User: The surface my minibinder covers is a stretch of short helical turns, loops and strands on a Nudix hydrolase domain-containing protein. How does the binder sit there?

Target: MAIALSCGLVLLNEDAEILLAHATETRHWDIPKGAPEPGESDREAALRETREETGLVLAPHTLIELGRFALRRGKDVHLFATRLRRADISLNALICTSMFASYHSGRLIPEMDAYRWASADDVPHYASQSLARLFAVALPLAEIHARLLAAGR

Starting binder: MTDAERERQDAAARVRIEEARRALASPVPLSEAELERMFDELRAILNEVAFAGGEEELAQALRRVIYAALRQEKLAAARERARRQGLQ

Here is the predicted structure of the unmutated complex.
């Protein structure tokens, strides 16, 4: 069976908290991510999904590559990371322009409807089990943050 | 930013919200280009209000109108694609 791939962005602030977006009509919060389009690199897909799901426009050279990971059976994620100060973005200004038909009403609504910073301790309370395990075991947020600082971010 | 500057900025934002609501409710549909300009303008206003520490109710009102404009734009684009496919 083919492995599905999503390309995503780990955005950390100066306190190593991760930006999460609430997936509309679910209980889970997620990082911006999605499948690459034809002709698109995985880095380009992560940037496009971030722009579509949060409104943030980030320069490609500011990202470091974290690697490709199995998120769950049949699903891989290719992750990139960057760092911004909390003061450089306002959660109230984030906008998701990617829309879907509501399962409840059928009306077009944004795919993401809320945003938060989450500490490593908060992630298991907000994210899916797969994503929380990834950040607990393979990619501790503190280690990603240290890698970003070492890269001059 | 002074309190007076914030109040003027917030008042201007409320005027633009009302103008956008009237335009979106008009029986004459906005073009895709007009909706894109409305989206861009309202998005810029939202950024200014949010970074100036403006009231959360104002940010929410801006967000609702932005999504209304975006919804109309996406429906208009889908209708135009269907029309072109039907002409072929």
């Amino acid at each position: 069976m083919a492995i599905a791939l999503s390309c995503g962005l780990v955005l950390l602030n100066e306190d190593a908290e991760i930006l999460l977006a609430h997936a509309t009509e679910t209980r889970h919060w997620d990082i911006p991510k999605g499948a690459p389009e034809p002709g698109e690199s995985d880095r380009e897909a992560a940037l496009r999904e971030t722009r579509e799901e949060t409104g943030l426009v980030l320069a490609p050279h500011t990202l470091i590559e974290l690697g490709r990971f199995a998120l769950r059976r049949g699903k891989d994620v290719h992750l990139f990371a960057t760092r911004l100060r909390r003061a450089d973005i306002s959660l109230n200004a984030l906008i998701c322009t990617s829309m879907f038909a509501s399962y409840h009403s059928g009306r077009l609504i944004p795919e993401m409807d809320a945003y938060r910073w989450a500490s490593a301790d908060d992630v298991p309370h907000y994210a899916s089990q797969s994503l929380a395990r990834l950040f607990a075991v393979a990619l501790p947020l503190a280690e990603i943050h240290a890698r970003l600082l070492a890269a001059g971010r | 930013m002074t309190d007076a500057e914030r109040e003027r900025q917030d008042a201007a934002a409320r005027v633009r919200i009302e103008e956008a609501r009237r335009a979106l409710a008009s029986p004459v549909p906005l073009s895709e280009a007009e909706l894109e300009r409305m989206f861009d303008e309202l998005r810029a206003i939202l950024n200014e209000v949010a970074f100036a520490g403006g009231e959360e109710e104002l940010a929410q009102a801006l967000r609702r109108v932005i999504y209304a404009a975006l919804r109309q734009e996406k429906l208009a684009a889908a209708r135009e694609r269907a029309r072109r496919q039907g002409l072929q």

Advisor: Its second and third helices lie across target residues Asp88 to Met99 and reach a strand carrying Arg107, Leu108 and Pro110. All structures and outcomes here are computed rather than measured, so real binding may differ.

User: Should I prioritize F51M when choosing which binders to make?

Advisor: Yes, predicted binding rises, and this mutant becomes the current lead. On the binder's second helix, Met51 rests against target Asp88, Ile89 and Ser90, just as Phe51 does. The contacts don't explain the gain, though flexible methionine may fit more easily than a rigid ring.

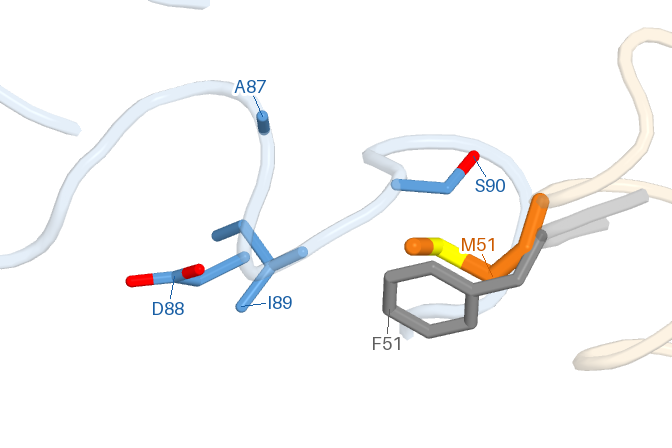
F51M beside target Ala87, Asp88, Ile89 and Ser90, with the old side chain gray, the new one orange and target residues blue. The close-ups each come from a single predicted structure, whose polar contacts are dashed; the text counts only contacts that most of the models share.

User: What is the expected binding outcome of K74F?

Advisor: Binding is predicted to diminish greatly. Lys74, on the binder's third helix, hydrogen-bonds to the backbone of target Thr97 and touches Met99. Phenylalanine cannot make that bond and meets target Leu108 instead, while binder Phe39 loses target Ile95. The new nonpolar contact seems a poor exchange.

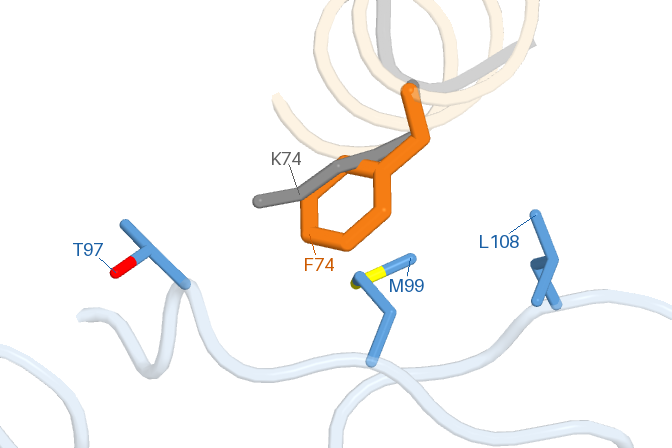
K74F with target Thr97, Met99 and Leu108.

User: Does E55S hurt or help binding?

Advisor: Neither, in the prediction, so the current lead stays. This position is in a binder loop, where neither glutamate nor serine keeps steady contact with the target.

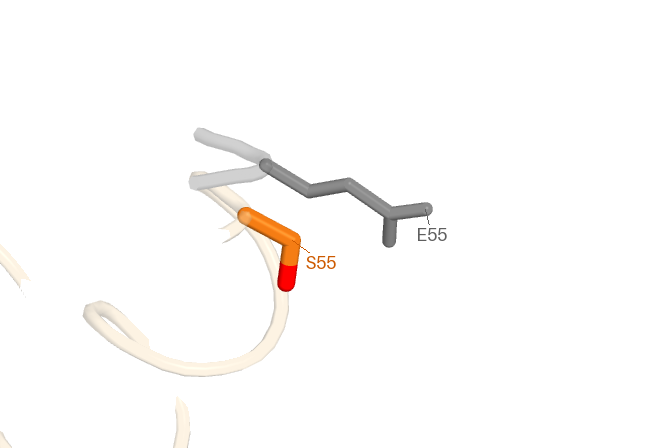
E55S, with no target residue near enough to draw.

User: Should I prioritize Y67N?

Advisor: No, predicted binding falls sharply. Tyr67, on the binder's third helix, lies against target Ile95 and Pro110 and hydrogen-bonds to the Cys96 backbone. The mutant cannot be placed reliably on the target. Asparagine is probably too short to supply either the ring's surface or its reach.

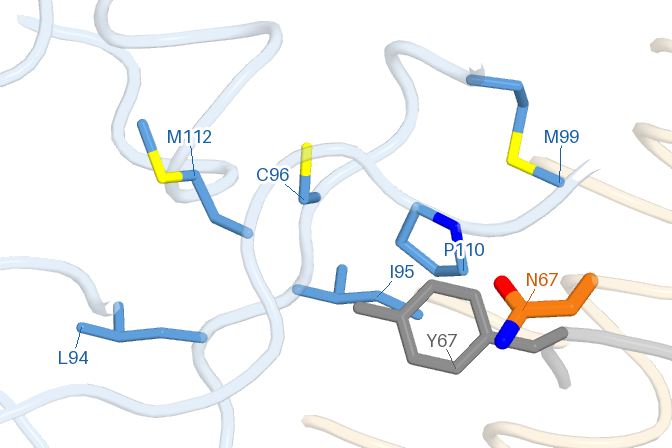
Y67N with target residues including Ile95, Cys96 and Pro110.

User: What should I expect from R63I?

Advisor: Predicted binding is much weaker. Arg63, also on the binder's third helix, hydrogen-bonds to the target backbone at Asn92 and Leu94 and leans on Ile95. No dependable binding arrangement emerges with isoleucine, plausibly because its side chain cannot donate hydrogen bonds.

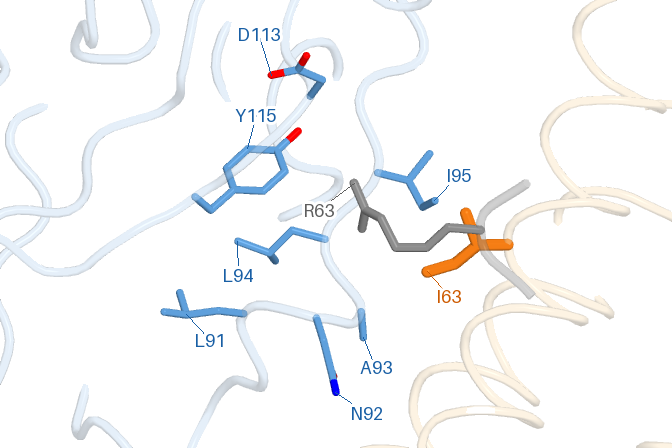
R63I with target residues including Asn92, Leu94 and Ile95.

User: Say whether R63K hurts or helps.

Advisor: Neither: expected binding is about the same, and the current lead keeps arginine. Lysine preserves the backbone bonds to target Asn92 and Leu94 and touches Asn92 and Ile95. Another long, positively charged donor apparently serves as well.

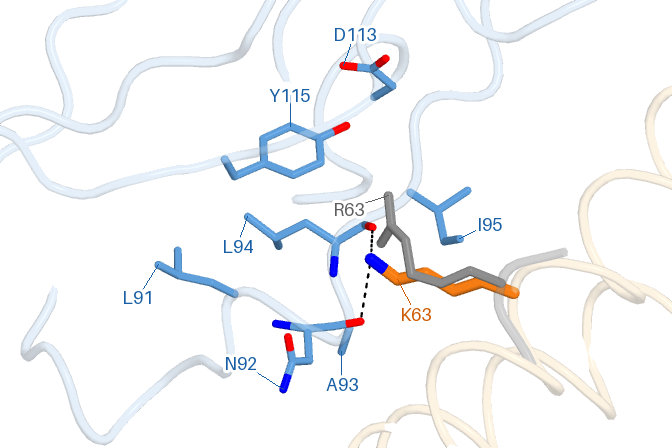
R63K near the target stretch from Leu91 to Ile95.

User: Does A59I deserve priority?

Advisor: Yes, modelled binding rises, and A59I joins F51M in the current lead. Ala59, on the binder's third helix, only grazes target Asn92, whereas isoleucine settles against it. Filling that space seems to outweigh the losses: binder Ala50 no longer rests on target Asn92 and Ala93, and binder Glu56 loses its hydrogen bond to Asn92.

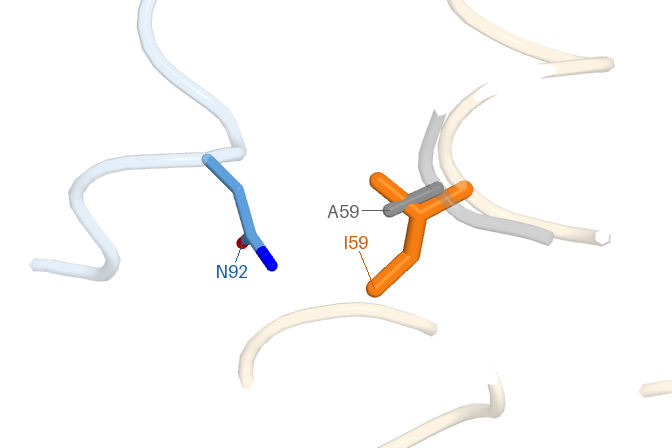
A59I beside target Asn92.

User: What is the expected outcome of R43H with R71W?

Advisor: Binding is expected to be greatly diminished. On the binder's second helix, His43 keeps arginine's contact with target Ile95 and adds a bond to the Ala93 backbone. On the third, Trp71 still touches target Leu108 but loses arginine's bond to that backbone and its contact with Arg107. Binder Leu75 also leaves Leu108, although binder Met51 and Lys74 pick up target Asp88 and Met99, respectively. This mutant alone cannot separate the two mutations' effects.

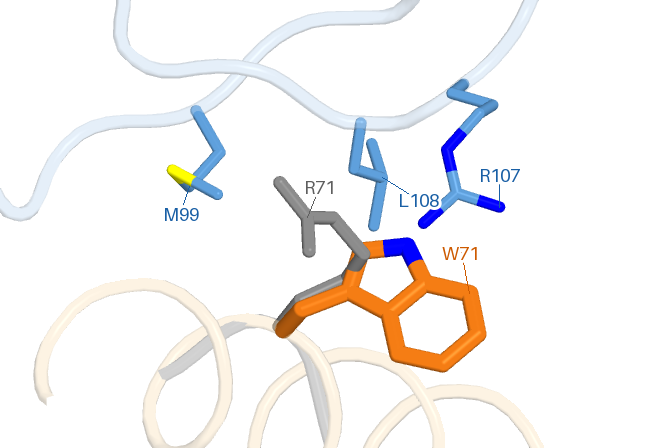
R71W from the double mutant, with target Met99, Arg107 and Leu108.

User: Do R43L and R63H together hurt or help?

Advisor: They are predicted to hurt badly. Binder Leu43 only skims target Ile95, where arginine rests against it. Binder His63 keeps the bond to the target's Asn92 backbone and touches Ile95 but loses the Leu94 bond, and binder Leu70 loses target Met99. Shorter reach may matter at either position.

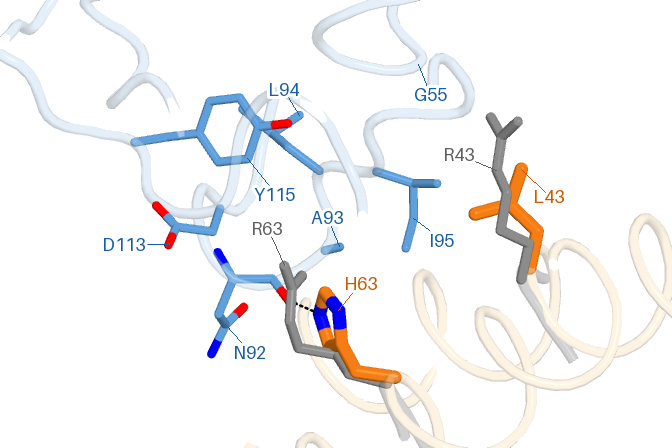
R63H and R43L with target residues including Asn92, Leu94 and Ile95.

User: Should I prioritize R71W alone?

Advisor: No, predicted binding falls. Tryptophan still touches target Arg107 and Leu108 and removes a close pairing of positive charges, while binder Lys74 gains target Met99. However, the bond to the Leu108 backbone disappears, as does binder Leu75's contact there, which may cost more. The drop is smaller than with R43H included, suggesting that R43H adds harm in that pair.

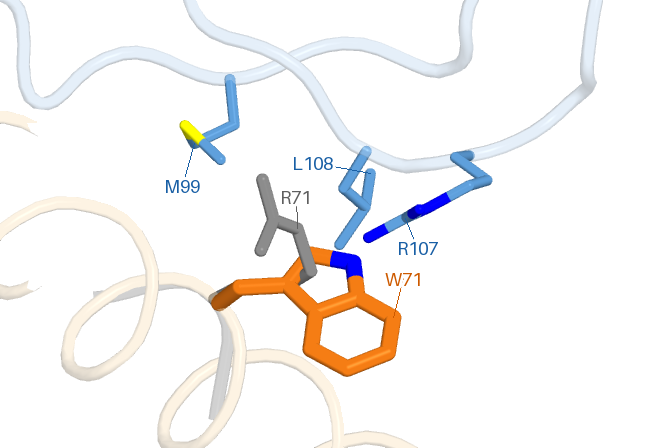
R71W alone, with target Met99, Arg107 and Leu108.

User: What is the likely outcome of I66T with A68E?

Advisor: Binding is predicted to improve, and both third-helix mutations enter the current lead. Binder Thr66 only brushes target Ile95, which isoleucine contacts more fully. Binder Ala68 has no steady partner, but Glu68 forms a salt bridge with target Arg107, and binder Arg71 gains target Met99. The charge pairing is a plausible cause, though neither mutation is assessed alone.

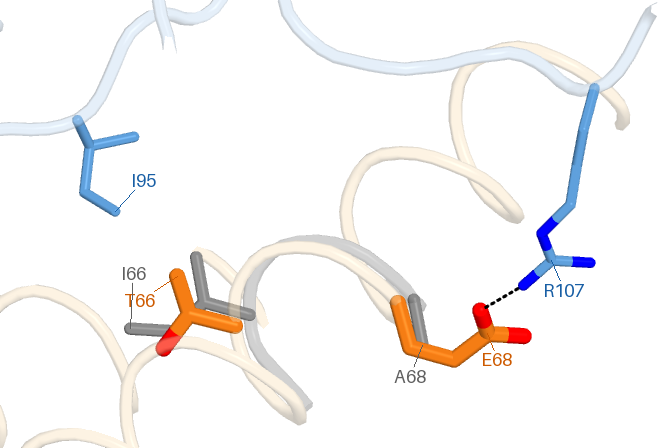
I66T and A68E with target Ile95 and Arg107.

User: Does E7R hurt or help?

Advisor: Neither, as modelled, so it is not carried forward. Neither side chain engages the target steadily from the binder's first helix, which probably explains why reversing the charge matters little.

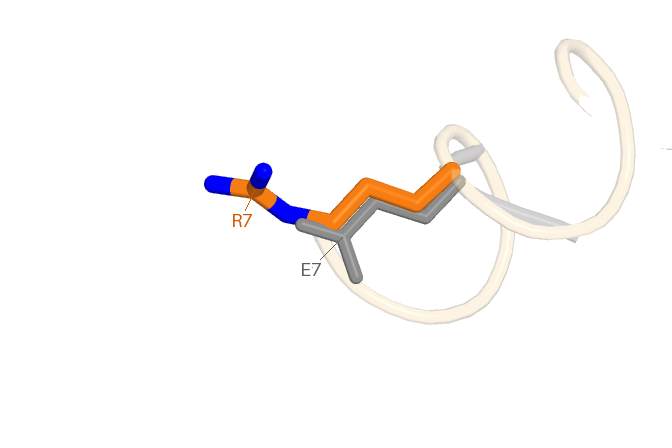
E7R, with no target residue close enough to show.

User: Is L46R one to prioritize?

Advisor: No, expected binding drops steeply. Leu46, on the binder's second helix, nestles against target Ala93 and Ile95, while the mutant has no trustworthy bound position. A long, charged side chain probably suits this nonpolar patch poorly.

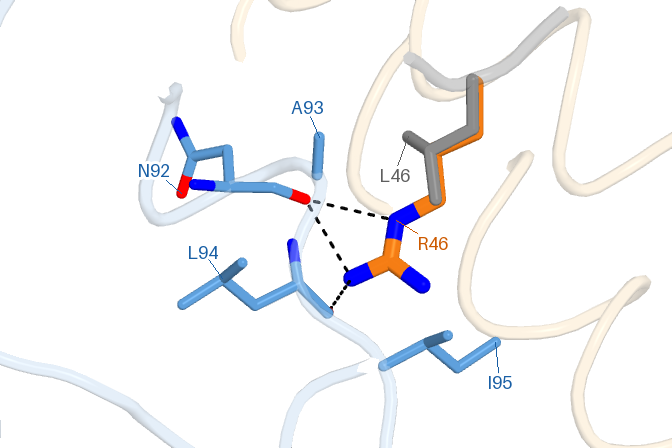
L46R with target Asn92, Ala93, Leu94 and Ile95.

User: What should I expect from R63K on the current lead?

Advisor: Predicted binding is again about unchanged, so arginine stays. Here binder Arg63 touches target Asn92 and bonds to the Asn92 and Leu94 backbones, while lysine keeps only the Asn92 bond. The Leu94 bond thus appears dispensable, at least with a long, positive side chain.

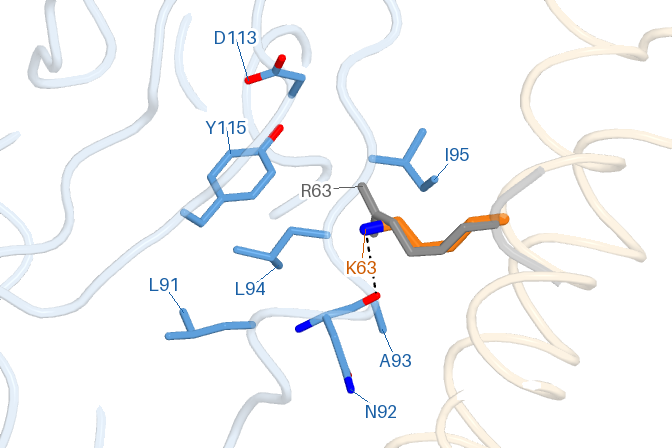
R63K with target residues including Asn92 and Leu94.

User: Say whether A50N with Y67W hurts or helps.

Advisor: It hurts predicted binding severely. On the binder's second helix, Ala50 hardly reaches target Ser90 and Ala93, whereas asparagine bonds to Ser90 and rests on Ala93. Binder Trp67 keeps tyrosine's contacts and adds target Asp113. Yet binder Met51 loses target Ile89 and Ser90, and binder Lys74 loses its bond to target Thr97. Either larger side chain, or both, may shift the helices.

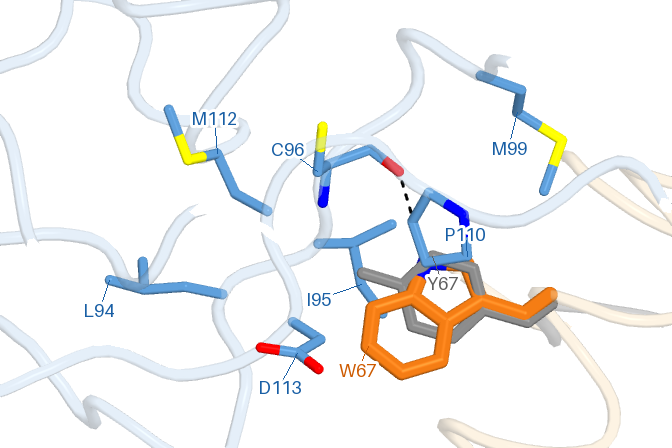
Y67W with target residues including Ile95, Cys96, Pro110 and Asp113.

User: Should I prioritize R63L with R71M?

Advisor: No, computed binding falls far below the current lead's. Binder Arg63 bonds to the target backbone at Asn92 and Leu94, and binder Arg71 lies across target Met99, Arg107 and Leu108. With both made nonpolar, the binder's placement is too uncertain to describe. This echoes R63I, but either mutation could contribute.

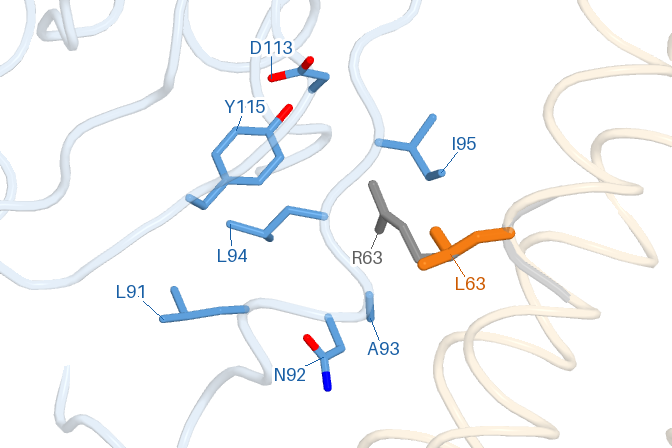
R63L laid onto the current lead's pose, with target residues including Asn92, Leu94 and Ile95.

User: Which design ranks best overall?

Advisor: The one carrying F51M, A59I, I66T and A68E. It is predicted to bind far better than the start, with a confidently modelled interface.

Its sequence: MTDAERERQDAAARVRIEEARRALASPVPLSEAELERMFDELRAILNEVAMAGGEEELIQALRRVTYEALRQEKLAAARERARRQGLQ

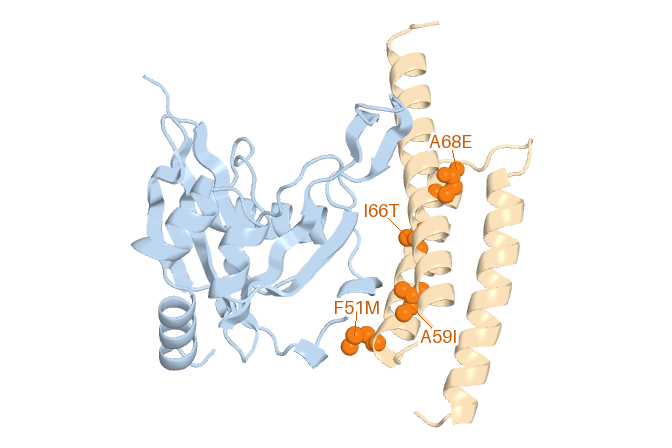
The final complex, with the target pale blue, the binder pale orange and side chains that differ from the start as orange spheres.

User: What does this target want from a binder?

Advisor: The predictions favor nonpolar cover around target Ile95, combined with hydrogen bonds to the nearby backbone. On the binder, that means leucine at 46, tyrosine at 67, arginine or lysine at 63, and lysine at 74. Around these, they favor flexible methionine at 51, isoleucine at 59 against target Asn92, and arginine at 71 over target Leu108. Binder Glu68, facing target Arg107, is favored together with threonine at 66.

They argue against arginine at binder position 46, a short side chain at 67, a nonpolar one at 63, and aromatic replacements at 71 or 74. The changes to binder Arg43 and the A50N and Y67W combination also look unfavorable, though that evidence comes only from double mutants. Mutations at binder positions 7 and 55, which lack steady target contact, offer no predicted gain.